Scientist: The site on MqsR, a toxin-antitoxin system toxin from Halanaerobium, mixes charges of both signs with exposed aromatic rings. How does a 79-residue minibinder cover those rings without burying charges unpaired?

The target is: MASANKLEINNFLSRMREVIGKINGFHFVDREKNLNSLYKHGLKIDIAKFYIETLEVKDYWKGPEPDDKEFNNYDWWFFAREINTALGNTLFYIKLRIETRGREQVICLSFHEADYPIDFPYK

The starting binder is: MPPPTLAEQRKSLRALRRDVARLQRLKAADPKSQAYLRLRQAIDDAFAMYDYLTGGDGDDDVARGVRALKAEFKRRFLQ

Co-folded model of the target and the binder:
């Protein structure tokens, strides 16, 4: 069930593209799973940034909403898209937030292979 | 939003320990089930959230507990 309508998603994507394009406007969280997934698929962070910048409504899964697990203090936006990598066409799970306190940044907490299929409400 | 307090973090760590135990039961039942795969990913994301919110480099009891639980999780479920 979608947490946002298409207008809300397009507004988020438009705002995200504005912020991510600024100097220091992108924070790719360097967790092992993200970095290992980039390495496995022959991707670099700047290529991951390109795939985030080009997200569309059809890639939307859910949000804005809290992550459904512990330690969550923020609302997140959840996307997924197929990316053609060195290992072939692969579905990537992407979790984003726009941080507005201090310097605005797009925070990418997750950018890695999806372990299960995603139901896209607007595909 | 301020970082979570240690009391909030302890509560979350206890819940996450219960989730790891539940993940073992789901794995034993069917390691290809969506229930198993979704919980496994959600637990992995919780570890990332902890590191994002706190920096992950503390010496308190929660930091040590999270590192230990993450190591157990990796051993049992990610390889």
């Amino acid at each position: 069930m979608a947490s946002a309508n298409k207008l809300e998603i397009n507004n988020f994507l438009s705002r995200m593209r504005e912020v991510i394009g600024k100097i220091n406007g992108f924070h790719f969280v360097d967790r092992e799973k993200n970095l290992n997934s980039l390495y496995k698929h022959g991707l670099k962070i700047d290529i991951a940034k390109f795939y985030i910048e080009t997200l569309e409504v059809k890639d939307y899964w859910k949000g804005p909403e809290p992550d459904d697990k512990e330690f969550n203090n923020y609302d997140w936006w959840f996307f997924a898209r197929e990316i053609n990598t060195a290992l072939g066409n692969t579905l990537f799970y992407i979790k984003l937030r726009i941080e507005t306190r201090g310097r605005e940044q797009v925070i990418c907490l997750s950018f890695h292979e999806a372990d299960y299929p995603i139901d896209f409400p607007y595909k | 939003m301020p970082p979570p307090t240690l009391a909030e973090q302890r509560k979350s760590l206890r819940a996450l320990r219960r989730d790891v135990a539940r993940l073992q039961r789901l794995k034993a039942a069917d390691p290809k089930s969506q229930a198993y795969l979704r919980l496994r990913q959600a637990i992995d994301d919780a570890f990332a959230m902890y590191d994002y919110l706190t920096g992950g480099d503390g010496d308190d009891d929660v930091a040590r507990g999270v590192r230990a639980l993450k190591a157990e999780f990796k051993r049992r479920f990610l390889q």

Colleague: We can compare mutations to see. The structures and binding effects are all predictions, so they may be mistaken.

Scientist: What does P2E do in the binder's opening loop?

Colleague: Predicted binding is essentially unchanged. P2 only grazes target N73 and R101, and glutamate makes a backbone hydrogen bond to N73 with no evident benefit. The start remains our working design.

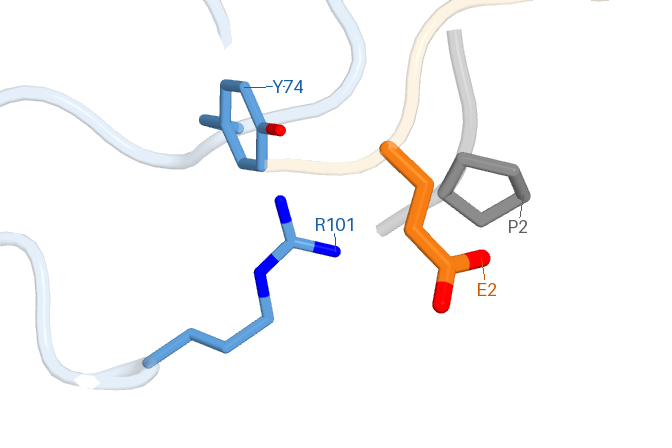
P2E near target Y74 and R101, with the old side chain gray, the new one orange and target residues blue. The close-ups each come from a single predicted structure, whose polar contacts are dashed; the description keeps to bonds found in a majority of the models.

Scientist: And Q41Y, in helix 2?

Colleague: Predicted affinity is far lower. Q41 lies against target Y93 and Y116 and hydrogen-bonds to the latter. The variant has no reliable placement, so I can only infer that a bulky ring fits poorly there.

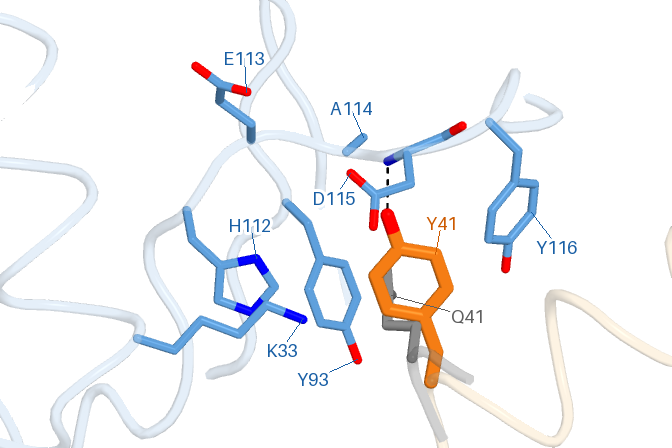
Q41Y beside target K33, Y93, D115 and Y116.

Scientist: What about M49Y, on the same helix?

Colleague: The modelled interface improves, and this becomes the working design. Methionine touches target F71, N72, W76 and L109. Tyrosine keeps W76 and L109, trades the others for E70 and Y74, and hydrogen-bonds to R97. A ring with a polar tip plausibly suits this hydrophobic patch edged with charge, though contacts shift elsewhere too.

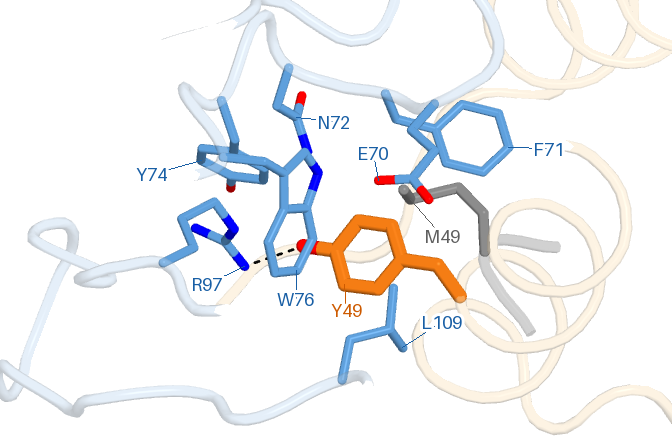
M49Y among target E70, F71, Y74, W76, R97 and L109.

Scientist: How does D45Y fare, a turn earlier?

Colleague: It is expected to be a much weaker binder. D45 forms salt bridges with target R31 and K95 and hydrogen bonds with Y93 and S110. No dependable complex emerges with tyrosine, which probably both crowds this site and leaves its positive charges unpaired.

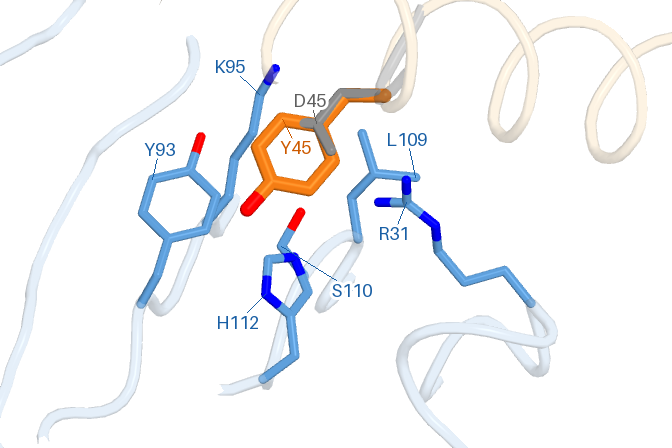
D45Y laid onto the earlier design's pose, with target R31, Y93, K95 and S110.

Scientist: Suppose we combine E8A/D45N/Y52M, across helices 1 and 2?

Colleague: Predicted binding is far weaker, with no trustworthy pose. In the working design, E8 rests on target F71, and Y52 on target H27 and I107. Asparagine keeps roughly the shape of D45 without its charge, a plausible cause, but the mutations cannot be separated.

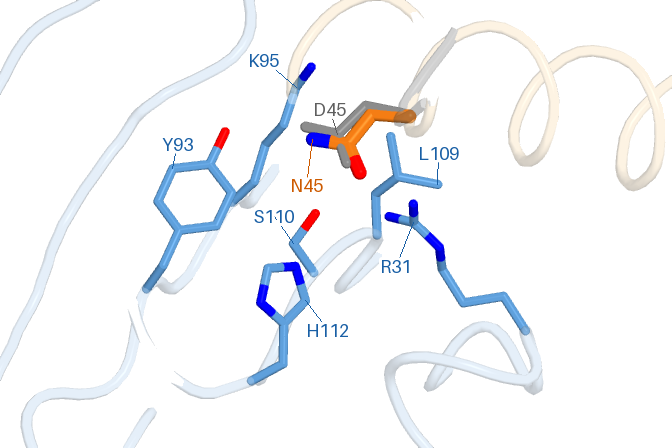
D45N superimposed on the earlier design's pose, near target R31, Y93, K95 and S110.

Scientist: What happens with Q41R?

Colleague: That variant is inferior by the score. Q41 now hydrogen-bonds to target K33. Arginine keeps the contact with target Y93 and gains a salt bridge to D115, but puts positive charge beside K33. The repulsion and lost hydrogen bond may outweigh the new pairing.

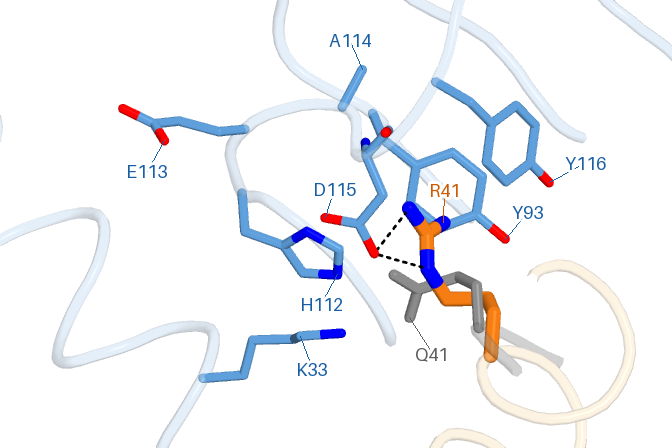
Q41R with target K33, Y93 and D115.

Scientist: And Y49R?

Colleague: The modelled interface deteriorates sharply, leaving the binder's position uncertain. The ring that lies on target W76 and L109 is gone, and a positive side chain replaces the hydrogen-bond partner of target R97. Both changes could contribute.

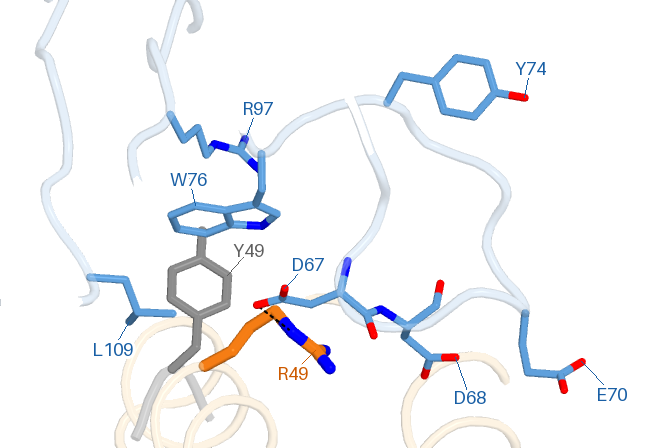
Y49R near target E70, W76, R97 and L109.

Scientist: What of M1Q/S12A/R38E, spanning the opening loop and helices 1 and 2?

Colleague: Predicted affinity is higher, and all three enter the working design. Q1 only brushes target Y74 and R101, where methionine packed. A12 keeps target F71 but loses serine's hydrogen bond to the K69 backbone. E38 still lies against target W61 and Y116 and adds a salt bridge to K62. Binder Y49 also gains a hydrogen bond to target E99. The new polar contacts may help, but no single mutation can take the credit.

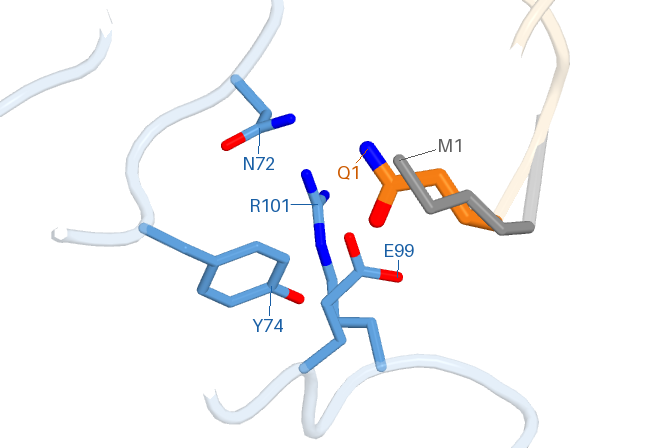
M1Q beside target N72, Y74, E99 and R101.

Scientist: How about P4M/A48Q/Y52V, in the opening loop and helix 2?

Colleague: Predicted binding is weaker. Binder positions 4 and 48 still touch target F71 and R31, respectively. Valine at 52 keeps target V29 but loses H27, and binder D45 loses its hydrogen bond to target Y93. Those losses may matter, though I cannot single out a mutation.

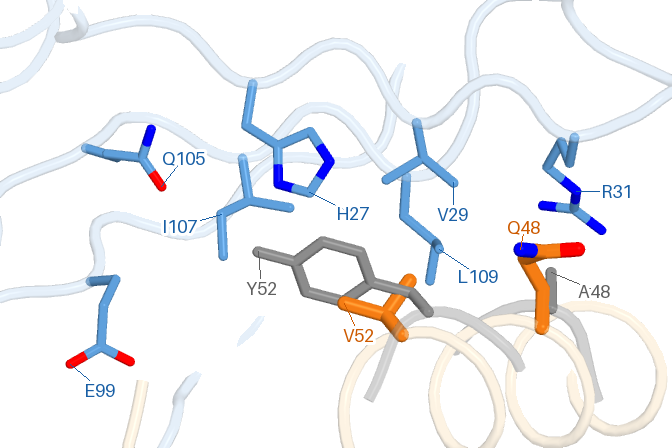
Y52V and A48Q with target H27, V29, R31 and I107.

Scientist: Does K74Y, in helix 3, change anything?

Colleague: By the score it is about level, so lysine stays. K74 hardly reaches target E32, and tyrosine finds no lasting contact, suggesting a peripheral position.

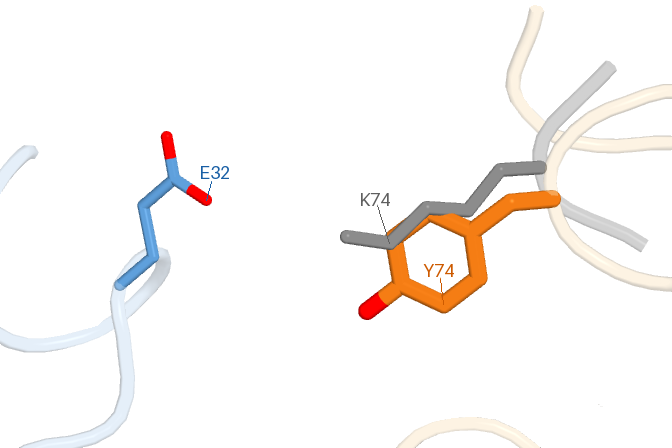
K74Y near target E32.

Scientist: And E38V?

Colleague: Predicted affinity is about the same, and E38 stays. Valine keeps the packing against target W61 and Y116 without the salt bridge to K62. That bridge therefore seems dispensable, a reason not to credit it for the earlier gain.

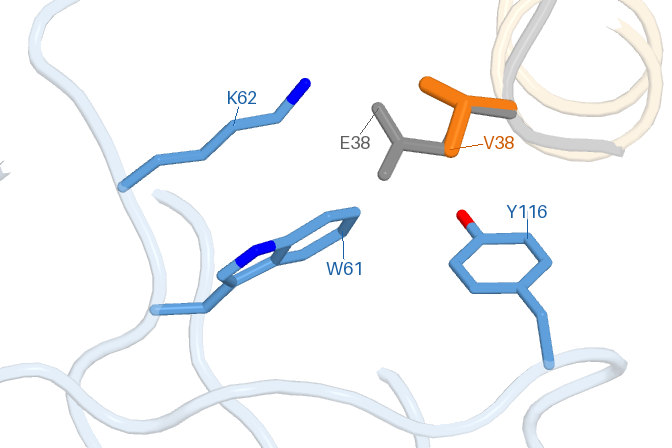
E38V beside target W61, K62 and Y116.

Scientist: What comes of L37F/D44T/Y50L, all in helix 2?

Colleague: This is expected to be a weaker binder. Positions 37 and 50 keep their respective target partners, Y116 and F71. D44, however, has salt bridges to target R31 and K33 and a backbone hydrogen bond to R31, whereas threonine merely skims R31. Losing the acid is a likely cause, though it is not isolated.

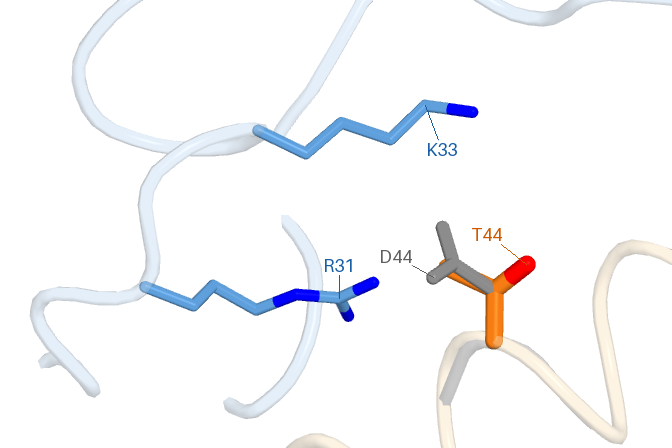
D44T with target R31 and K33.

Scientist: What about E8R/D19R/Y52R?

Colleague: It is far inferior by the score, and no convincing pose emerges. Beforehand, binder E8 grazes target F71, D19 in helix 1 pairs with target K69 while sitting near D68, and Y52 covers target H27 and V29. Added positive charge may suit this lysine- and arginine-bearing surface poorly, but lost packing could also contribute.

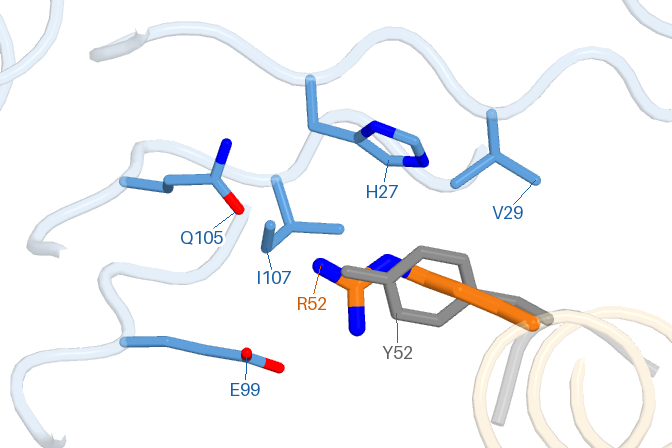
Y52R near target H27, V29 and I107.

Scientist: And L53Q, in helix 2?

Colleague: Predicted binding is stronger, so Q53 joins the working design. Both side chains rest against target F71, and the contacts do not explain the gain.

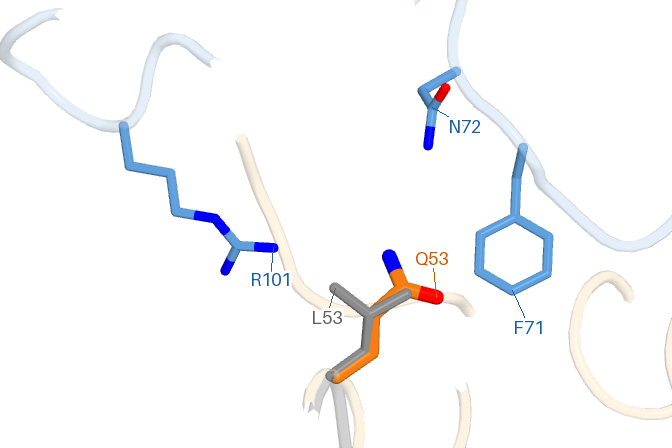
L53Q beside target F71, N72 and R101.

Scientist: How does Q9T/D45F/Y49F compare?

Colleague: Predicted affinity is much lower, with no credible placement. Q9, in helix 1, only brushes target F71. Phenylalanine at 45 cannot form the salt bridges to target R31 and K95, and at 49 it lacks the hydroxyl for bonding to target R97 and E99. Losing these polar contacts probably hurts, in unknown shares.

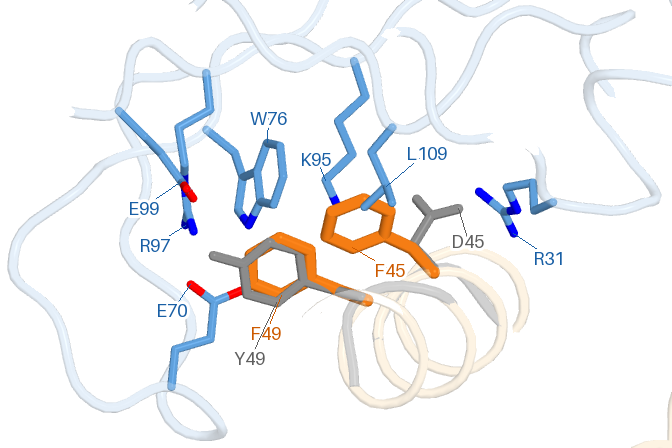
D45F and Y49F overlaid on the earlier design's pose, with target R31, W76, K95, R97 and E99.

Scientist: What does Q34N do, in helix 2?

Colleague: The modelled interface deteriorates. Q34 lies on target Y116 and hydrogen-bonds to the P117 backbone. Asparagine, a methylene shorter, holds no steady contact, so reach seems to matter. Elsewhere, binder R18 loses its salt bridge to target D68, binder E38 leaves target W61, and binder Q41 switches its hydrogen bonding from target K33 to Y93 and Y116.

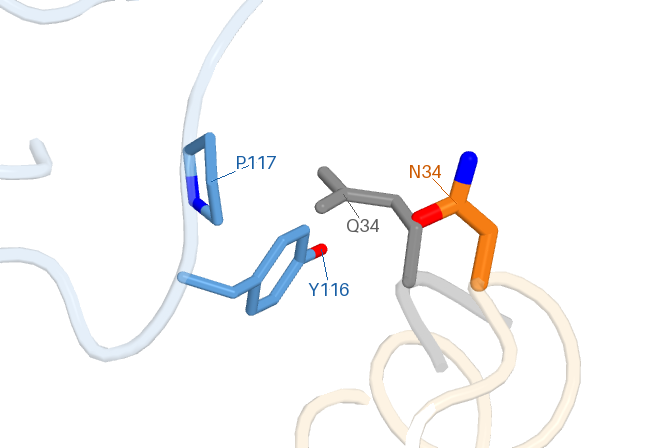
Q34N with target Y116 and P117.

Scientist: Which design comes out best overall?

Colleague: The one carrying M1Q/S12A/R38E/M49Y/L53Q. Its predicted binding is far stronger than that of the start, and its interface is modelled with confidence.

Its sequence is: QPPPTLAEQRKALRALRRDVARLQRLKAADPKSQAYLELRQAIDDAFAYYDYQTGGDGDDDVARGVRALKAEFKRRFLQ

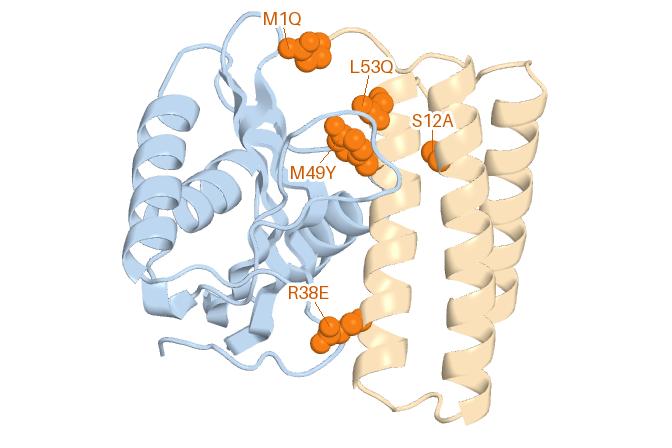
The whole final complex, with the target pale blue, the binder pale orange and side chains that differ from the start as orange spheres.

Scientist: So what does this target want from a binder?

Colleague: The predictions favor an interface carried mainly by helix 2. Aspartates at binder positions 44 and 45 face the target's basic cluster of R31, K33 and K95, with firmer evidence for D45. Tyrosine at 49 supplies a ring for target W76 and L109 and a hydroxyl for R97 and E99. Glutamines at 34 and 41 provide reach and hydrogen bonding around target Y116, and glutamine is preferred to leucine at 53 for unclear reasons. Binder Y52 and D19 look worth keeping, though they change only alongside other mutations.

Positions 2, 38 and 74 show some tolerance. The predictions disfavor aromatic replacements at 41 or 45, arginine at 41 or 49, and a shorter side chain at 34.